Mutating a nanobody against a bacterial VOC family protein

The starting design is a 121-residue nanobody set against a run of strands and loops on its target, a VOC family protein from bacteria. All structures and outcomes here are computed rather than measured, with binding judged from the predicted interfaces.

Target sequence: MSEPYKPDGFTRVTPFLTVAGAKNLLDFLTLVFDAEVIDRTEKPDGTLSYAALRIGDGNVELAEANERFGPMNSAVHIYVPDVDQTHKRAIENGGVQIHEPMEMDYGERGSAIRDPQGNHWYIATYRRA

Starting design: DVQLQESGGGSVQAGGSLTLSCTASGLTTNYNLMGWYRQAPGKERELIATIYDDGRSGYKDSVQGRFIITRDNTGDNTKSTVTLQMNRLKPEDTAVYYCNTVDADTVEKTWGQGTRVTVSS

Modelled complex:
């Protein structure tokens, strides 16, 4: 029998966010999206060199930027049960509003925020027509 | 710098239609989102429609189905025209309408001067 090709609890595609301030981003994702830490690695100086998080049925990985791998701004689309509530939590926890929740022409209620590390999050609640 | 100029405001009877236009210039890749806000007398400015540079759009519940936002970018992408077609207008749509854009990096908003829409019963 073949061995599993990926760890349990990971999807085949996982965003990997390299940022300045990875610990702060981890806190933001925990407070705003109910992220659960699966794995984390810290250097002796306290730098979060790596973390893997679960958000619902998906995953996000993050790492502190360094000379070799500088910070990158990323965009992530994330589905949540209640975009109005999640958007409010984002603003309360250091997110900056790009636009408030709106009825999008592709059939969902969506908003956009910038997290404290500069990534964009397109937060949506799918609504069946 | 980004400059926004609105036009198309005016007076119309309830049930009528108006088309607002906003011409934007000086756009860079940081300005991928544009929108329309409105401010009725004594009320706060509210976002009513928004549109990305690729045409994805969103509406506030109160105007969904009645208003249509569209966007036409120039070939060099430094200029854009955003249009708000307003149909089945109601007296509660009476407001000053403002075009806006947002810098994606700083999240700072740029506004036009506004155009007044009056809907009489």
């Amino acid at each position: 029998m073949s061995e599993p090709y990926k760890p349990d609890g990971f999807t085949r595609v996982t965003p990997f966010l390299t940022v300045a301030g990875a610990k702060n981003l981890l806190d933001f994702l925990t407070l705003v999206f109910d992220a659960e830490v699966i794995d984390r690695t810290e250097k002796p100086d306290g730098t979060l060199s790596y973390a893997a998080l679960r958000i619902g049925d998906g995953n996000v990985e993050l790492a502190e930027a360094n000379e070799r791998f500088g910070p990158m701004n990323s965009a992530v689309h994330i589905y949540v049960p209640d975009v109005d509530q999640t958007h409010k939590r984002a603003i309360e926890n250091g997110g900056v509003q790009i636009h408030e929740p709106m009825e999008m022409d592709y059939g969902e209620r969506g908003s956009a925020i910038r997290d404290p590390q500069g990534n964009h999050w397109y937060i949506a609640t799918y609504r069946r027509a | 710098d980004v400059q926004l100029q609105e036009s198309g405001g005016g007076s119309v009877q309830a049930g009528g239609s108006l088309t607002l236009s906003c011409t934007a210039s000086g756009l860079t890749t940081n300005y991928n989102l544009m929108g329309w806000y409105r401010q009725a007398p004594g009320k706060e400015r509210e976002l009513i429609a928004t549109i990305y540079d690729d045409g994805r759009s969103g509406y506030k519940d109160s105007v969904q189905g009645r208003f249509i936002i569209t966007r036409d970018n120039t070939g060099d992408n430094t200029k854009s025209t955003v249009t708000l077609q307003m149909n089945r207008l109601k007296p509660e749509d009476t407001a000053v309408y403002y075009c806006n854009t947002v810098d994606a990096d700083t999240v700072e908003k740029t506004w036009g001067q506004g155009t007044r829409v009056t809907v009489s019963s």

Residues are numbered sequentially along each chain, not by an antibody scheme. The nanobody's CDR2 runs beside target Glu103 and Asp105, pairing backbone to backbone, while CDR1 touches target His99. CDR3 lies over target Val96, Ile98, Arg114 and His120. In the framework, Leu47 rests against target Glu100 and Met102, and Lys60 and Asp61 form salt bridges with target Glu100 and Arg109, respectively. Each trial mutates the template, meaning the best design so far.

Trial 1 puts methionine in place of Val107, a CDR3 residue touching target Val96, Ile98 and Arg114. Predicted affinity is about the same, and the template stays. Methionine keeps Val96 and Ile98 but loses Arg114, and the backbone hydrogen bond from binder Ala104 to target His120 disappears. One nonpolar side chain seems to substitute adequately for another.

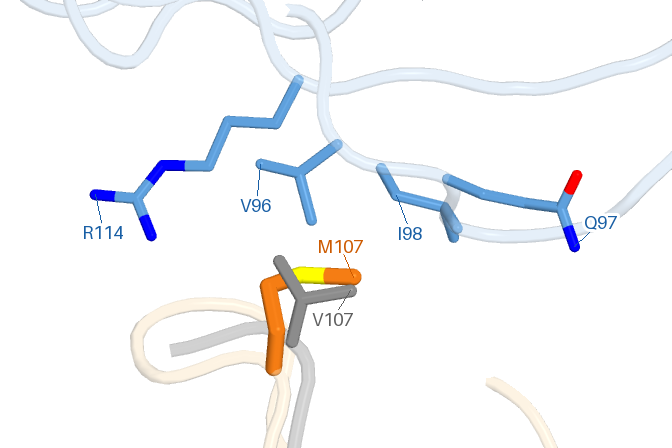
Methionine in place of Val107 near target Val96, Ile98 and Arg114, with the old side chain gray, the new one orange and target residues blue. The close-ups each come from a single predicted structure, whose polar contacts are dashed; the text goes by what most predictions agree on, which may be fewer bonds.

Trial 2 tries leucine in place of Ala104, the CDR3 residue with that bond to target His120. The mutation is predicted to strengthen binding and enters the template. The bond persists and no clear new contact appears, so the contacts leave the gain unexplained, though a larger nonpolar group may suit the neighborhood of target Ile98.

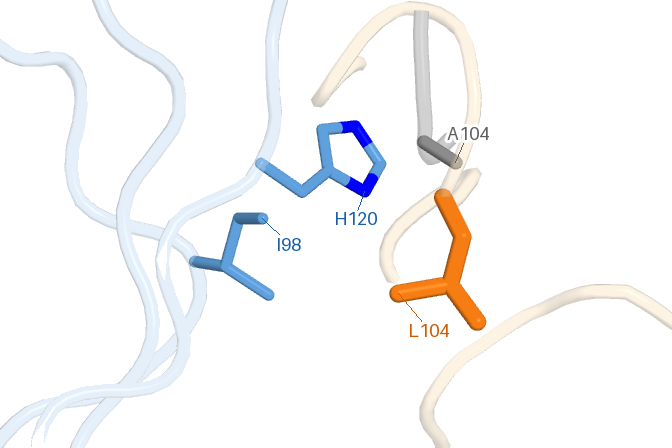
Leucine in place of Ala104, with target Ile98 and His120.

Trial 3 combines tyrosine in place of Gly58 with arginine in place of Tyr59, both in CDR2. The glycine grazes target Met102, Glu103 and Met104, and Tyr59 pairs its backbone with target Glu103. By the model, this design is far less likely to bind, and it is dropped. No reliable binding arrangement emerges. A ring may not fit where glycine sat, but the two mutations cannot be separated here.

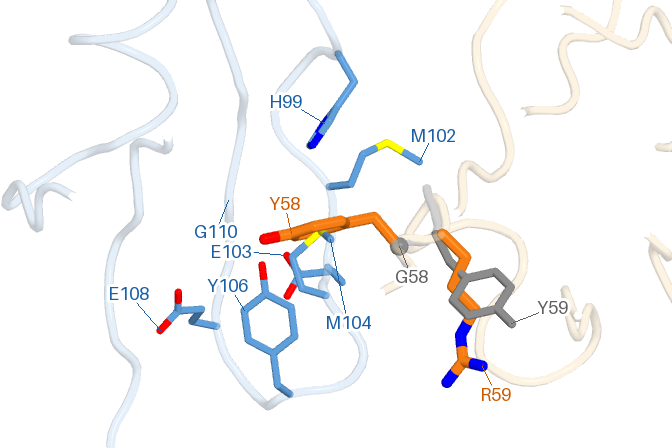
Tyrosine in place of Gly58 and arginine in place of Tyr59, laid onto the earlier pose near target Met102, Glu103 and Met104.

Trial 4 tests glutamate in place of Tyr59, the backbone partner of target Glu103. Predicted affinity is lower, so tyrosine stays. The pairing survives, but binder Lys60 loses its salt bridge to target Glu100. Added negative charge is probably unwelcome beside this acidic stretch.

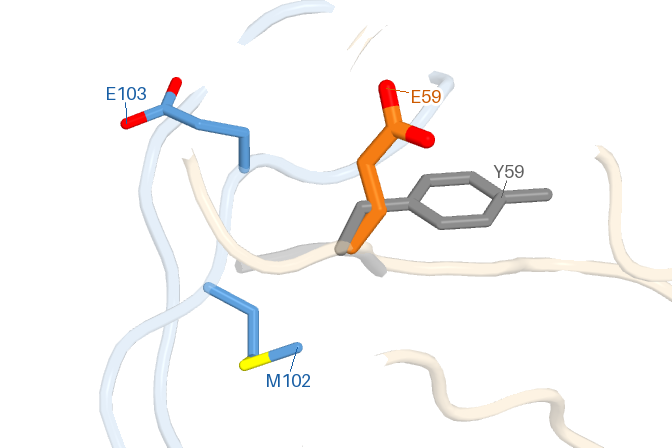
Glutamate in place of Tyr59, with target Met102 and Glu103.

Trial 5 introduces leucine in place of Val102, a CDR3 residue that only brushes target Ile98. This is computed to be favorable, and the template takes it up. Leucine now rests against Ile98, suggesting that its extra reach closes a gap between nonpolar surfaces.

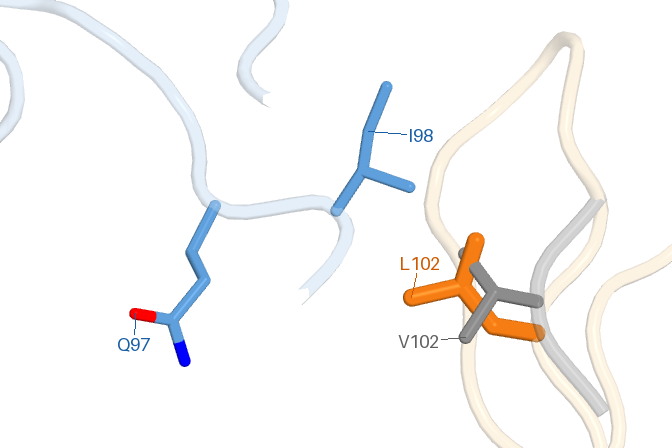
Leucine in place of Val102, with target Gln97 and Ile98.

Trial 6 places aspartate in place of Gly58, which lies lightly against target Met102, Glu103 and Met104. The mutation is predicted to weaken binding severely and is discarded. The model cannot place the nanobody with confidence. Aspartate probably crowds the site while bringing a charge against methionines and a glutamate.

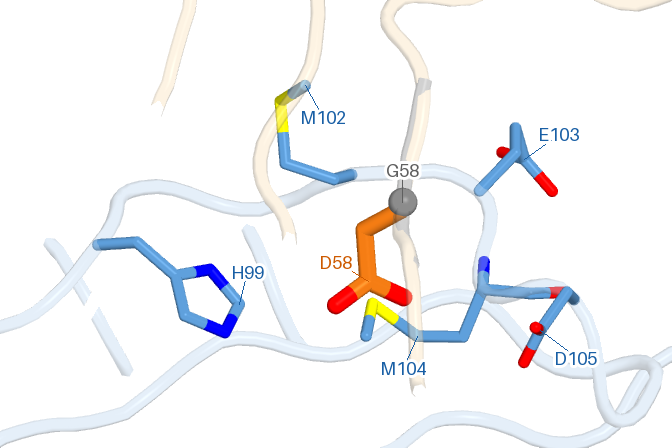
Aspartate in place of Gly58, laid onto the earlier pose near target Met102, Glu103 and Met104.

Trial 7 has glutamine in place of Leu104, which in the current template touches target Ile98 and keeps the backbone bond to His120. The variant is less likely to bind, by the model, and leucine remains. Glutamine only skims target Ile98, Arg114, His120 and Tyr122, and binder Val107 loses touch with Arg114. A polar amide appears to be a poor substitute for leucine against Ile98.

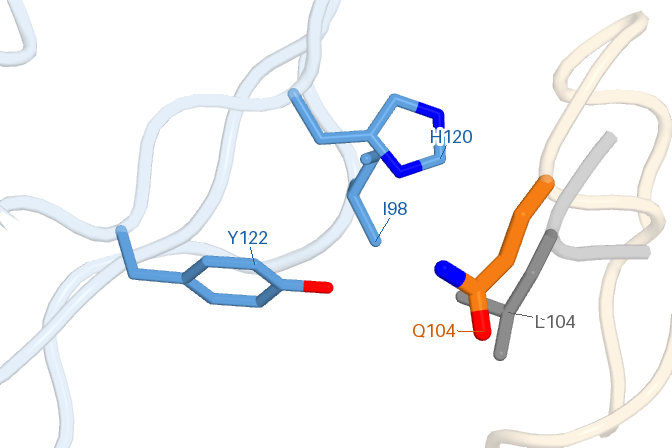
Glutamine in place of Leu104, with target Ile98, His120 and Tyr122.

Trial 8 examines asparagine in place of the binder's Asp105, a CDR3 residue with a backbone hydrogen bond to target Arg114. Predicted affinity hardly moves, and the template is unchanged. Asparagine keeps the bond, so the negative charge seems to contribute little.

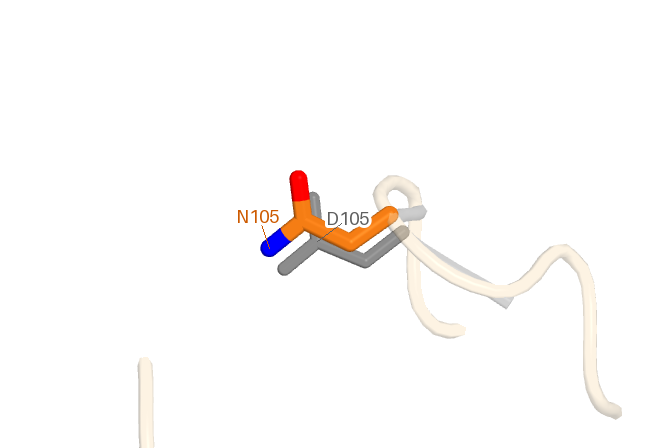
Asparagine in place of binder Asp105, with no target residue close enough to be drawn.

Trial 9 uses alanine in place of Gly58, the glancing neighbor of target Met102, Glu103 and Met104. The change is computed to be unfavorable, and glycine is retained. The new methyl group does contact both methionines, so more contact need not help. Together with the aspartate result, this suggests that the site has little room or needs glycine's backbone flexibility.

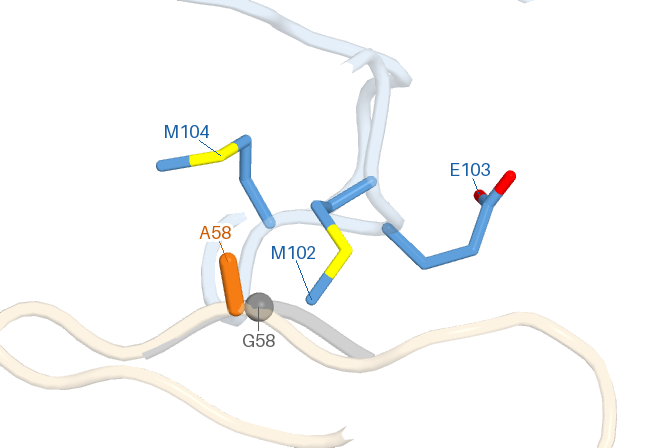
Alanine in place of Gly58, with target Met102, Glu103 and Met104.

Trial 10 sets valine in place of Tyr59, opposite the backbone of target Glu103. By the model, binding is about as likely as before, and the template keeps tyrosine. The pairing holds, although binder Asp61 loses its salt bridge to target Arg109. The ring appears dispensable when its replacement is uncharged and well suited to a strand.

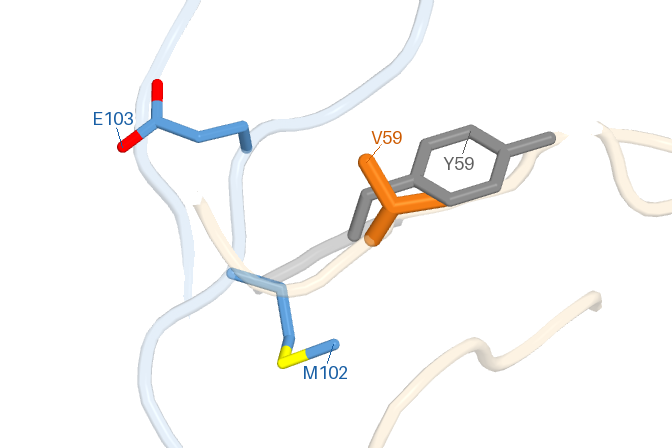
Valine in place of Tyr59, with target Met102 and Glu103.

Trial 11 puts serine in place of Leu104, which meets target Ile98 and bonds through the backbone to His120. Serine is predicted to weaken binding and is not kept. The hydrogen bond remains while the Ile98 contact goes. With alanine and glutamine also trailing leucine, nonpolar bulk is the likely requirement.

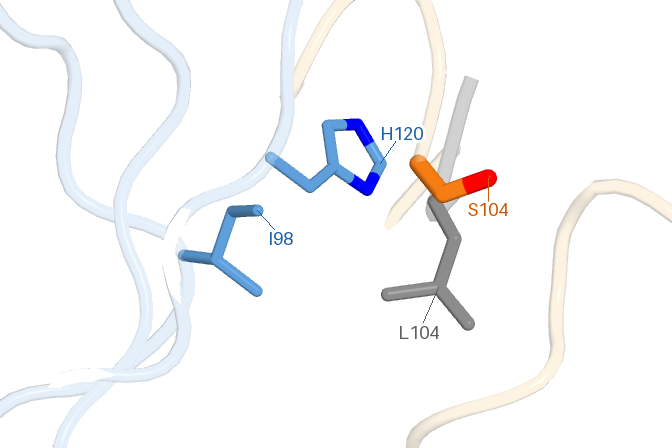
Serine in place of Leu104, with target Ile98 and His120.

Trial 12 tries glutamine in place of Tyr52, a CDR2 residue that hydrogen bonds to target His99 and lies against both His99 and Tyr122. Predicted affinity is much lower, so tyrosine stays. Glutamine makes no lasting contact with the target. It can form hydrogen bonds, but presumably lacks the reach and flat surface that let tyrosine engage these rings.

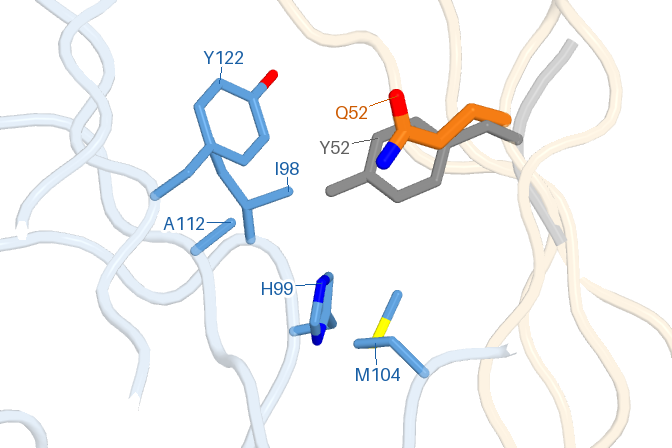
Glutamine in place of Tyr52, with target His99, Tyr122 and their neighbors.

Trial 13 pairs alanine in place of Ser57 with methionine in place of Val107. The CDR2 serine bonds to target Asp105 through both backbone and side chain, while the valine now touches target Val96 and Arg114. The pair is predicted to strengthen binding, and both mutations join the template. Alanine gives up the side-chain bond but keeps the backbone bonds, and methionine adds target Ile98 to valine's contacts. Fuller nonpolar coverage may help, but methionine alone was neutral in an earlier template and alanine is untested alone, so neither can take the credit.

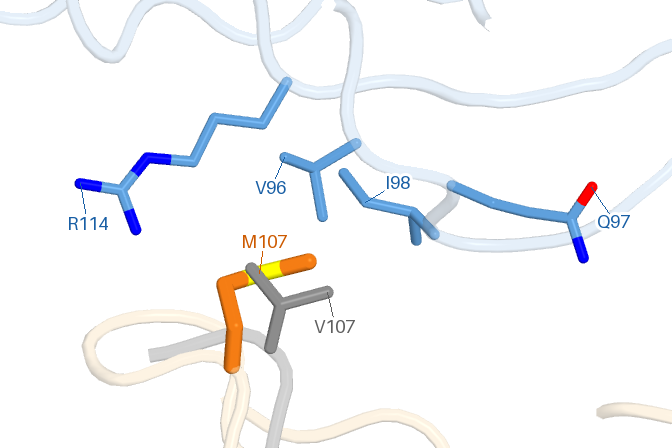
Methionine in place of Val107, with target Val96, Gln97, Ile98 and Arg114.

Trial 14 brings asparagine in place of Tyr59 and asparagine in place of Met107. The tyrosine pairs with target Glu103, and the methionine covers target Val96, Ile98 and Arg114. The combination is computed to be strongly unfavorable and is set aside. Asn59 keeps the pairing, while Asn107 trades the nonpolar contacts for a hydrogen bond to Arg114. Binder Tyr31 loses its hydrogen bond and packing with target His120, and binder Asp105 its backbone bond to Arg114. Uncovering the nonpolar patch is a plausible cause, though Asn59 may contribute.

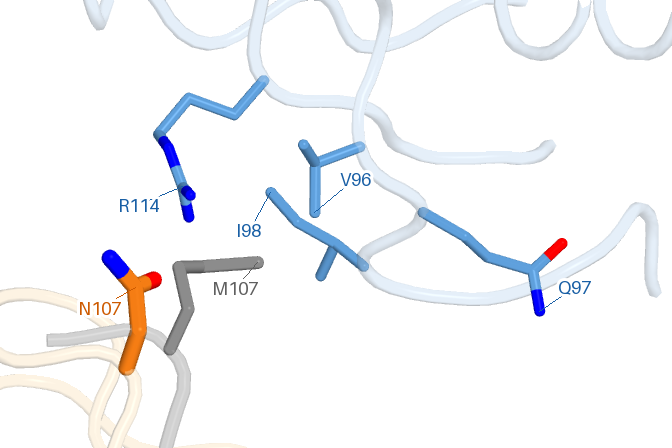
Asparagine in place of Met107, with target Val96, Gln97, Ile98 and Arg114.

Trial 15 combines tyrosine in place of Thr50 with asparagine in place of Tyr59. The CDR2 threonine makes slight contact with target His99 and Met102, and Tyr59 pairs with target Glu103. The model finds this variant far less likely to bind, and the template stands. Tyr50 bonds to His99 and presses against it and target Met102 and Met104, and binder Asp61 gains contact with Glu103. However, Asn59 loses the backbone pairing, binder Leu33 leaves His99, and binder Tyr52 loses its His99 bond and its contact with target Tyr122. The new ring may displace established contacts, but its effect cannot be separated from that of Asn59.

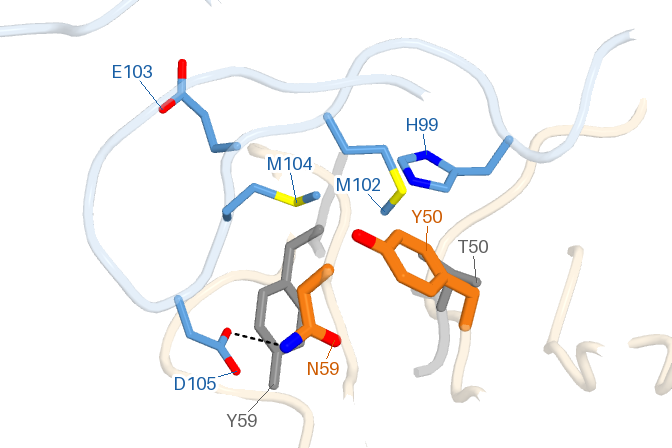
Tyrosine in place of Thr50 and asparagine in place of Tyr59, with target His99, Met102, Glu103 and Met104.

The best design overall comes from trial 13 and carries Ala57, Leu102, Leu104 and Met107. Its interface is modelled with confidence, and its predicted affinity is far higher than that of the starting design.

Final design: DVQLQESGGGSVQAGGSLTLSCTASGLTTNYNLMGWYRQAPGKERELIATIYDDGRAGYKDSVQGRFIITRDNTGDNTKSTVTLQMNRLKPEDTAVYYCNTLDLDTMEKTWGQGTRVTVSS

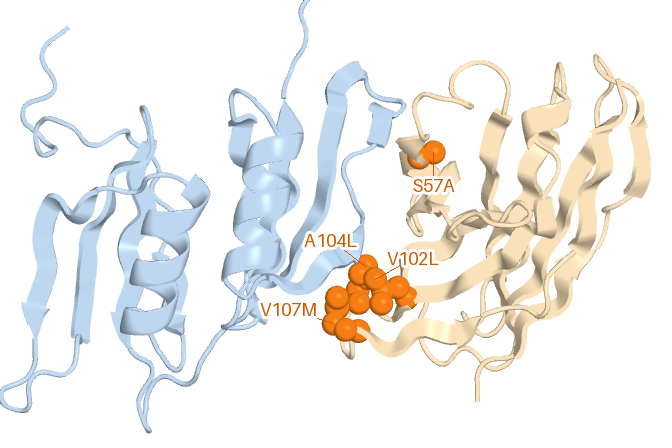
The whole final complex, with the target pale blue, the binder pale orange and the side chains that differ from the start as orange spheres.

Against this target, the predictions favor nonpolar CDR3 side chains around target Val96 and Ile98: leucine at binder positions 102 and 104, and methionine or valine at 107. They favor tyrosine at binder position 52, against target His99 and Tyr122, and glycine at 58, beside target Met102 and Met104. Binder positions 57 and 59 supply backbone pairing with target Asp105 and Glu103, with alanine or serine serving at 57 and tyrosine or valine at 59. Binder position 105 accepts aspartate or asparagine. The final model also has binder Tyr31 against target His120 and the framework salt bridges to target Glu100 and Arg109, though those binder residues were never mutated.

The predictions argue against any added side chain at binder position 58, negative charge at 59, small or polar residues at 104, and loss of the ring at 52. Tyrosine at 50, asparagine at 107, and arginine or asparagine at 59 are also suspect, but were seen only in combinations.